# Mutating a minibinder against ribosomal protein uS10

The target is bacterial small ribosomal subunit protein uS10.

Target sequence: MAKQKIRIRLKAYDHRLLDASAKKIVEAVKMTNAKVSGPIPLPTERTLYTVLTSPHKYKDAREQFEKLVHKRLIEIIDPTPKTIDSLMKVDLPAGVDVEIKL

Starting binder: DSRMAIKMALFALKVAMEAEESPAARERFLRDYGRLRRRILASGSPDREFQAEFLDTIYDSVRRGLSPDALERRLERVVAPYRRAQ

In silico complex, binder last:
Amino acid sequence: MAKQKIRIRLKAYDHRLLDASAKKIVEAVKMTNAKVSGPIPLPTERTLYTVLTSPHKYKDAREQFEKLVHKRLIEIIDPTPKTIDSLMKVDLPAGVDVEIKL
Amino acid sequence: DSRMAIKMALFALKVAMEAEESPAARERFLRDYGRLRRRILASGSPDREFQAEFLDTIYDSVRRGLSPDALERRLERVVAPYRRAQ
């Protein structure tokens, strides 16, 4: 079968790392015949944690902190075997999570 | 390791695309299979047996001329037990 699109989702806590990684992928793909769309910023995942910090019997003290997961989407249109080779050569740092859907 | 799984998925896609487009490419993969398998098993990777089973599944599917959808289903049956053991 000939796939018309490869969808690559990138996630990271560090948006600078995420954008650098997205750039690496886009540059690798642009060296082939495939067309690239993105990187498109997807909505940031925000998770709030409330932690009770008081040792007191009547607890009013609270701390809130948040975890932000930044996301980017890259679509590769009409990938070739050469495109796949380029993608396999890309090294991404450990702080970047990658999901590929075919 | 998710990075290994991604590279293996990309490799499977490349082999399927090449085999579908070119009888010569299909025959090259079938001819090279034994060498690739030996390299995997000699690698020392803790995942070498999984990687070999993954490659065996691609080989058998390409040799039989199975559809890419059939190949994908067969690969998931190989990957799912490995994923659960992680």
């Amino acid at each position: 079968m000939a796939k018309q699109k490869i969808r690559i989702r990138l996630k990271a806590y560090d948006h600078r790392l995420l954008d650098a990684s997205a750039k690496k992928i886009v540059e690798a793909v642009k060296m082939t015949n495939a067309k690239v769309s993105g990187p498109i910023p997807l909505p940031t995942e925000r998770t709030l944690y409330t932690v009770l910090t008081s040792p007191h019997k009547y607890k009013d003290a609270r701390e809130q902190f948040e975890k932000l997961v930044h996301k980017r989407l890259i679509e590769i249109i009409d990938p070739t075997p050469k495109t796949i080779d380029s993608l396999m050569k890309v090294d991404l740092p450990a702080g970047v999570d990658v999901e590929i859907k075919l | 390791d998710s990075r290994m799984a991604i590279k293996m998925a990309l490799f499977a896609l490349k082999v399927a695309m090449e085999a579908e487009e070119s009888p010569a490419a299909r025959e090259r993969f079938l001819r090279d299979y034994g060498r690739l398998r030996r390299r995997i098993l000699a690698s020392g990777s803790p995942d070498r047996e999984f990687q070999a089973e993954f490659l065996d599944t691609i080989y058998d599917s390409v040799r039989r001329g199975l559809s890419p959808d059939a190949l994908e289903r067969r690969l998931e049956r190989v990957v799912a037990p490995y994923r659960r053991a992680q």

Every structure and binding outcome here is a computed prediction, not a measurement.

## Lysine 7 to tyrosine

Q: What happens to binding in the lysine 7 to tyrosine variant?

A: It is predicted to go down. Lys7, on the binder's first helix, only grazes target Met88 and Asp91. With tyrosine, the complex cannot be modelled reliably, leaving the cause unclear.

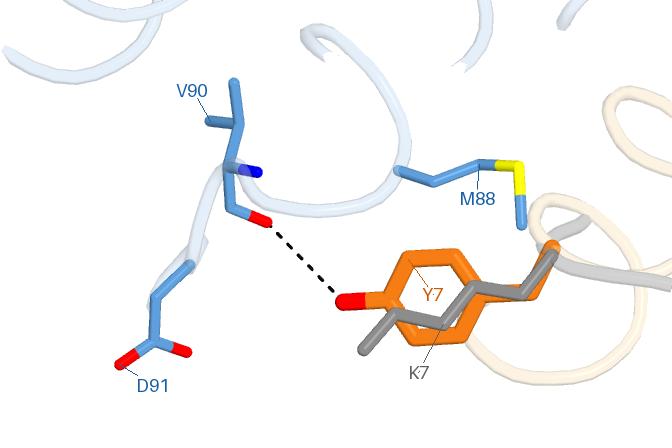
Binder lysine 7 (gray) to tyrosine (orange), with target Met88, Val90 and Asp91 (blue). Throughout, dashed lines are the polar contacts of just the one model drawn; a bond that most other predictions lack is treated as absent in the text.

## Lysine 7 to leucine

Q: True or false: compared with the best design so far, lysine 7 to leucine changes binding very little.

A: False; predicted binding deteriorates. Again no dependable bound arrangement emerges. Perhaps the surface near target Asp91 prefers a flexible, positive side chain.

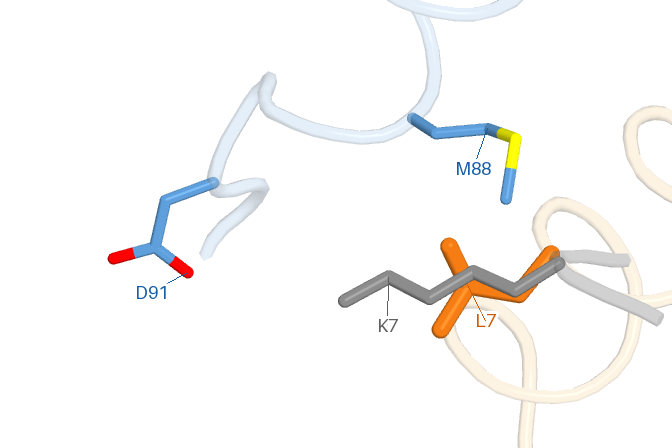
Lysine 7 to leucine, with target Met88 and Asp91.

## Lysine 14 to phenylalanine

Q: What does lysine 14 to phenylalanine do to the strength of the complex?

A: It is expected to weaken it, and the binder's placement becomes uncertain. In the first helix, Lys14 rests against target Ile84 and forms a salt bridge with Asp85, a probably useful pairing that phenylalanine cannot make.

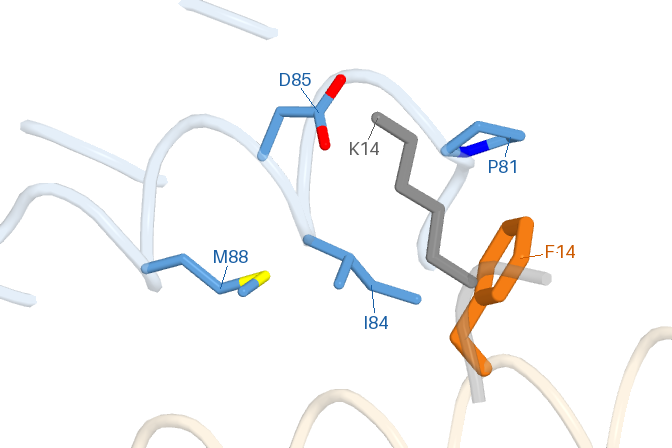
Lysine 14 to phenylalanine, with target Pro81, Ile84, Asp85 and Met88.

## Glutamate 20 to tryptophan

Q: What happens to binding in the glutamate 20 to tryptophan variant?

A: Predicted binding falls. Glu20, late in the first helix, hydrogen-bonds to the backbone of target Met1, while the variant has no trustworthy bound structure. Tryptophan's bulk may be the difficulty.

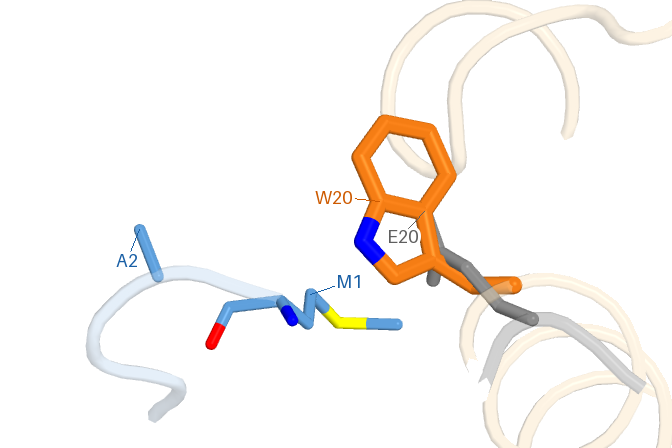
Glutamate 20 to tryptophan, with target Met1 and Ala2.

## Aspartate 69 to asparagine

Q: True or false: aspartate 69 to asparagine changes binding very little.

A: True, as modelled. Neither side chain keeps contact with the target from this fourth-helix position, although binder Glu72 now meets target Leu102. The starting binder remains the best design so far.

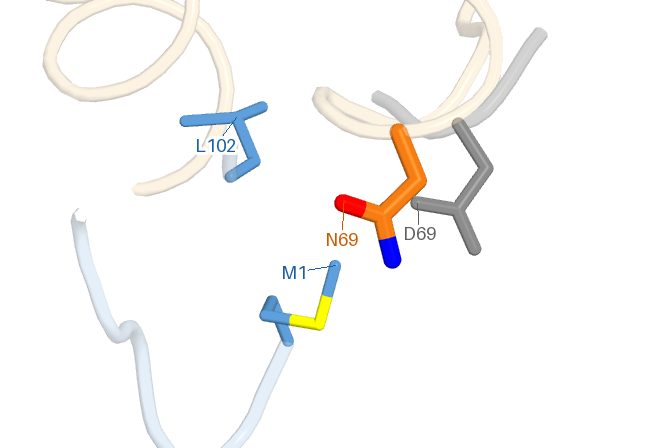
Aspartate 69 to asparagine, superimposed, with target Met1 and Leu102.

## Glutamate 72 to tryptophan

Q: What does glutamate 72 to tryptophan do to the strength of the complex?

A: It is predicted to strengthen it. Glu72, on the fourth helix, has no lasting target contact, whereas tryptophan lies against target Leu102, plausibly shielding nonpolar surface from water. The mutation is carried forward.

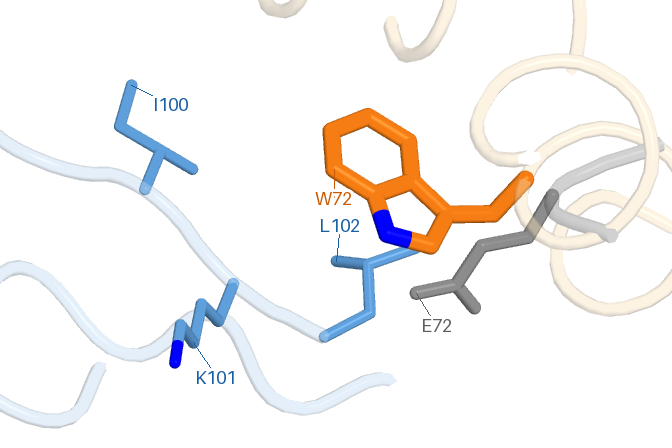
Glutamate 72 to tryptophan, superimposed, with target Ile100, Lys101 and Leu102.

## Alanine 9 to tyrosine

Q: What happens to binding in the alanine 9 to tyrosine variant?

A: It is expected to go up. Neither residue at this first-helix position touches the target consistently in this comparison, so contacts do not explain the gain. Tyr9 joins Trp72 in the best design so far.

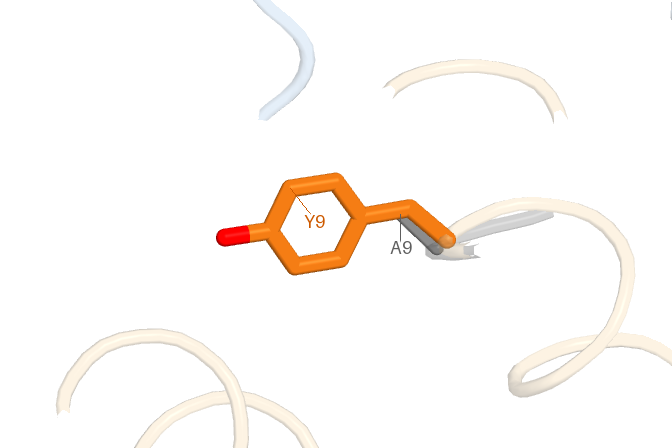
Alanine 9 to tyrosine, with no target residue close enough to draw.

## Leucine 13 to methionine

Q: True or false: leucine 13 to methionine changes binding very little.

A: False; computed binding worsens. From the first helix, both side chains reach target Ile6, Ile84 and Leu102. With the partners unchanged, the difference may be that branched leucine fits more snugly than flexible methionine.

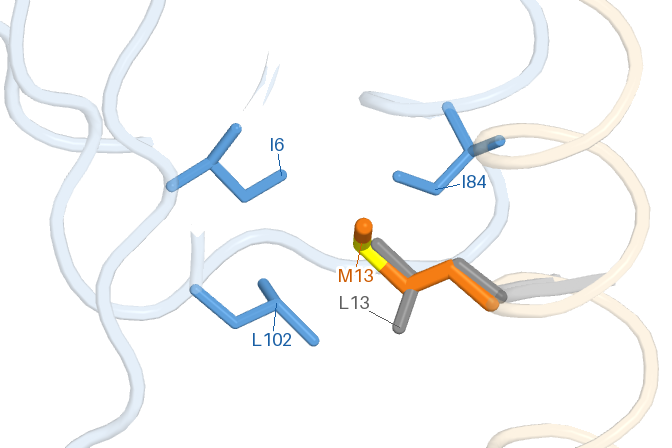
Leucine 13 to methionine, with target Ile6, Ile84 and Leu102.

## Tryptophan 72 to lysine

Q: What does tryptophan 72 to lysine do to the strength of the complex?

A: It weakens the modelled complex. Trp72 by now covers target Ile100, Lys101 and Leu102. Lysine keeps only Leu102 and adds a hydrogen bond to target Gln4, apparently a poor trade for the broad ring. Binder Lys7 also loses a hydrogen bond to the backbone of target Met88, and binder Met17 leaves target Ile84.

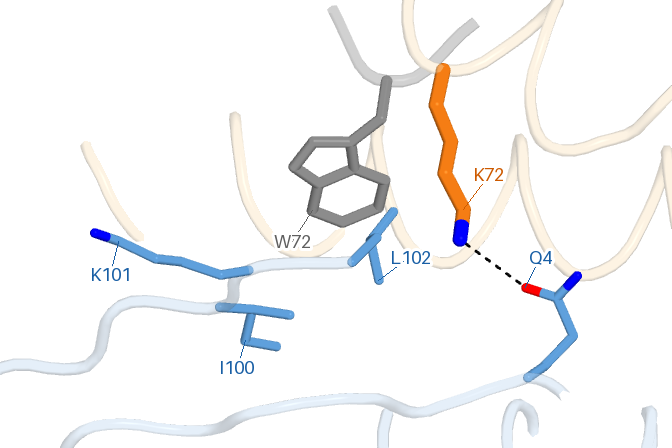
Tryptophan 72 to lysine, with target Gln4, Ile100, Lys101 and Leu102.

## Leucine 13 to serine

Q: What happens to binding in the leucine 13 to serine variant?

A: It is predicted to drop sharply. Serine retains target Leu102 but loses Ile6 and Ile84, probably leaving this hydrophobic patch underfilled. A new contact between binder Met17 and target Pro79 does not compensate.

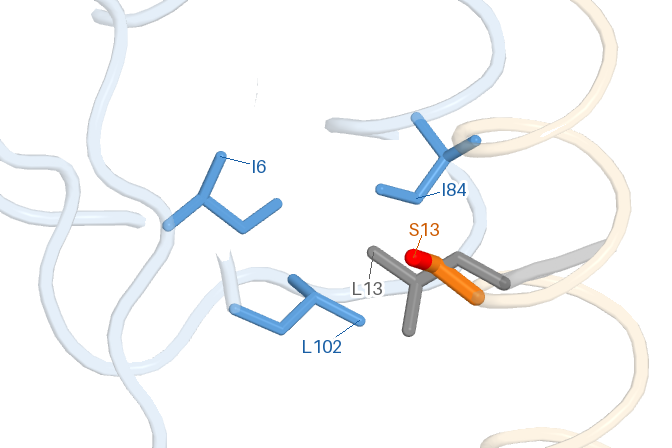
Leucine 13 to serine, with target Ile6, Ile84 and Leu102.

## Arginine 3 to tryptophan

Q: True or false: arginine 3 to tryptophan changes binding very little.

A: True, by prediction. Arg3, early in the first helix, here just brushes the target loop at Leu92, Pro93 and Ala94. Tryptophan sits against target Val90, Asp91, Leu92 and Val98 and hydrogen-bonds to the Val90 backbone, while binder Asp1 and Lys7 also gain contacts. These additions bring no clear benefit, and Arg3 stays.

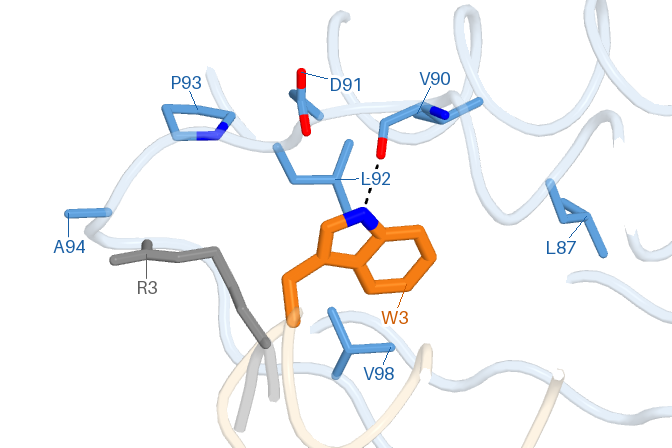
Arginine 3 to tryptophan, with target residues including Val90, Asp91, Leu92 and Val98.

## Isoleucine 6 to phenylalanine

Q: What does isoleucine 6 to phenylalanine do to the strength of the complex?

A: It is predicted to strengthen it greatly. Ile6, in the first helix, contacts target Val98 and Ile100. Phenylalanine keeps both and extends to Ile8 and Leu92, suggesting that it fills a hydrophobic hollow more completely. Binder Ser2 also gains packing and a hydrogen bond at target Val98, and binder Arg3 settles against target Pro93. Phe6 is carried forward.

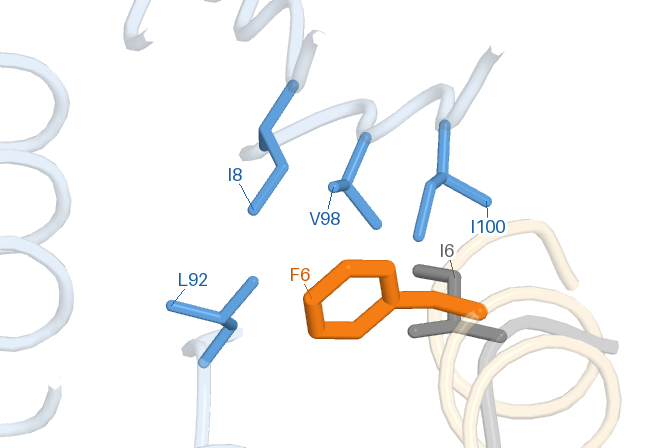
Isoleucine 6 to phenylalanine, with target Ile8, Leu92, Val98 and Ile100.

## Aspartate 69 to arginine

Q: What happens to binding in the aspartate 69 to arginine variant?

A: It is expected to stay put. Aspartate makes no sustained contact, and arginine only skims target Gln4 and Leu102. The position seems too peripheral for charge to matter, and Asp69 remains.

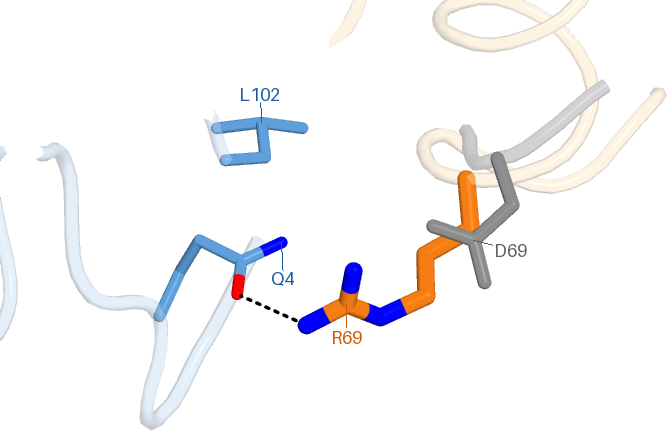
Aspartate 69 to arginine, with target Gln4 and Leu102.

## Leucine 10 to methionine

Q: True or false: leucine 10 to methionine changes binding very little.

A: False; predicted binding deteriorates severely. Leu10, midway along the first helix, spans the target's helical Ile84, Leu87 and Met88 and its strand residue Ile100. Methionine holds only Leu87 and Met88. Binder Ser2 trades target Val98 for Val96, binder Phe6 gains target Leu87 and Val90, and binder Arg3 loses its hydrogen bond to target Leu92. Together these changes suggest a less favorable seating of the helix.

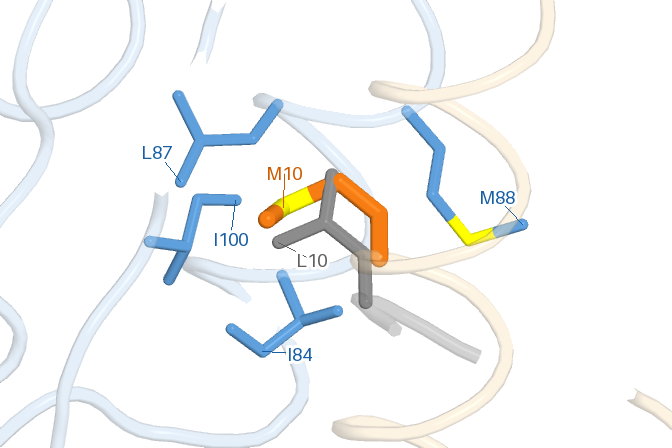
Leucine 10 to methionine, with target Ile84, Leu87, Met88 and Ile100.

## Glutamate 20 to lysine

Q: What does glutamate 20 to lysine do to the strength of the complex?

A: Nothing notable is predicted. Glu20 now scarcely reaches target Met1, and lysine finds no regular partner, so charge seems unimportant here. Binder Met17 slips off target Ile84 without evident cost. Glu20 is retained.

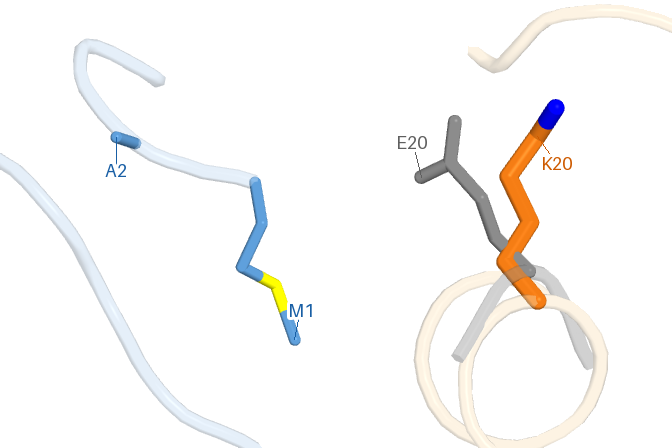
Glutamate 20 to lysine, with target Met1 and Ala2.

## Alanine 5 to isoleucine

Q: What happens to binding in the alanine 5 to isoleucine variant?

A: Computed binding goes up. Neither residue at this first-helix position engages the target steadily, and binder Phe11 loses contact with target Met88, so the contacts leave the gain unexplained. Ile5 is kept.

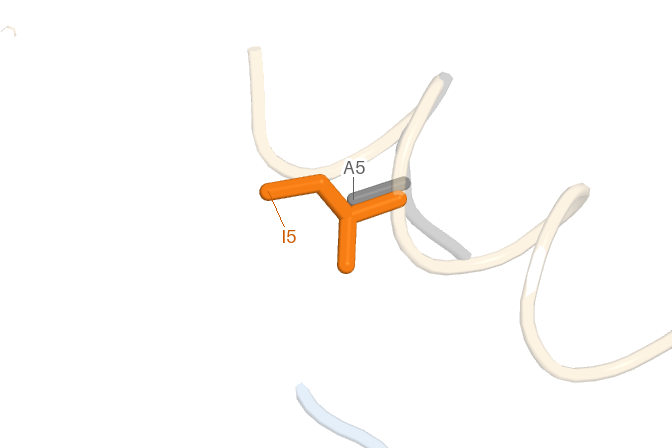
Alanine 5 to isoleucine, with no target residue near enough to show.

## The best design and what the target favors

The best design overall combines alanine 5 to isoleucine, isoleucine 6 to phenylalanine, alanine 9 to tyrosine and glutamate 72 to tryptophan. Its interface is confidently modelled, and its predicted binding is far better than the starting binder's.

Final binder: DSRMIFKMYLFALKVAMEAEESPAARERFLRDYGRLRRRILASGSPDREFQAEFLDTIYDSVRRGLSPDALWRRLERVVAPYRRAQ

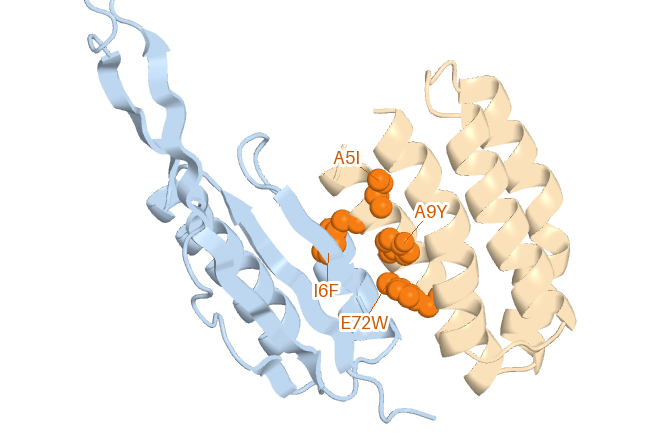
The final complex, with the target pale blue, the binder pale orange and the mutated side chains as orange spheres.

The predictions favor a closely fitted hydrophobic face on the binder's first helix. That means an aromatic ring at position 6 against target Ile8, Leu92, Val98 and Ile100, leucine at 10 against target Ile84, Leu87 and Met88, and leucine at 13 against target Ile6, Ile84 and Leu102. On the fourth helix, they favor tryptophan at 72 across the target's C-terminal end.

Around this core, they favor keeping the binder's Lys14, paired with target Asp85, and Lys7, which ends up hydrogen-bonded to the backbone of target Met88 and Val90. Binder Ile5 and Tyr9 help for less certain reasons, though Tyr9 does touch target Ile100 in the final model. The substitutions at binder positions 3 and 69 make little difference.

The predictions argue against methionine at binder positions 10 and 13, serine at 13, tyrosine or leucine at 7, phenylalanine at 14, tryptophan at 20 and lysine at 72. Hydrophobicity alone appears insufficient, since side-chain shape also has to match the target.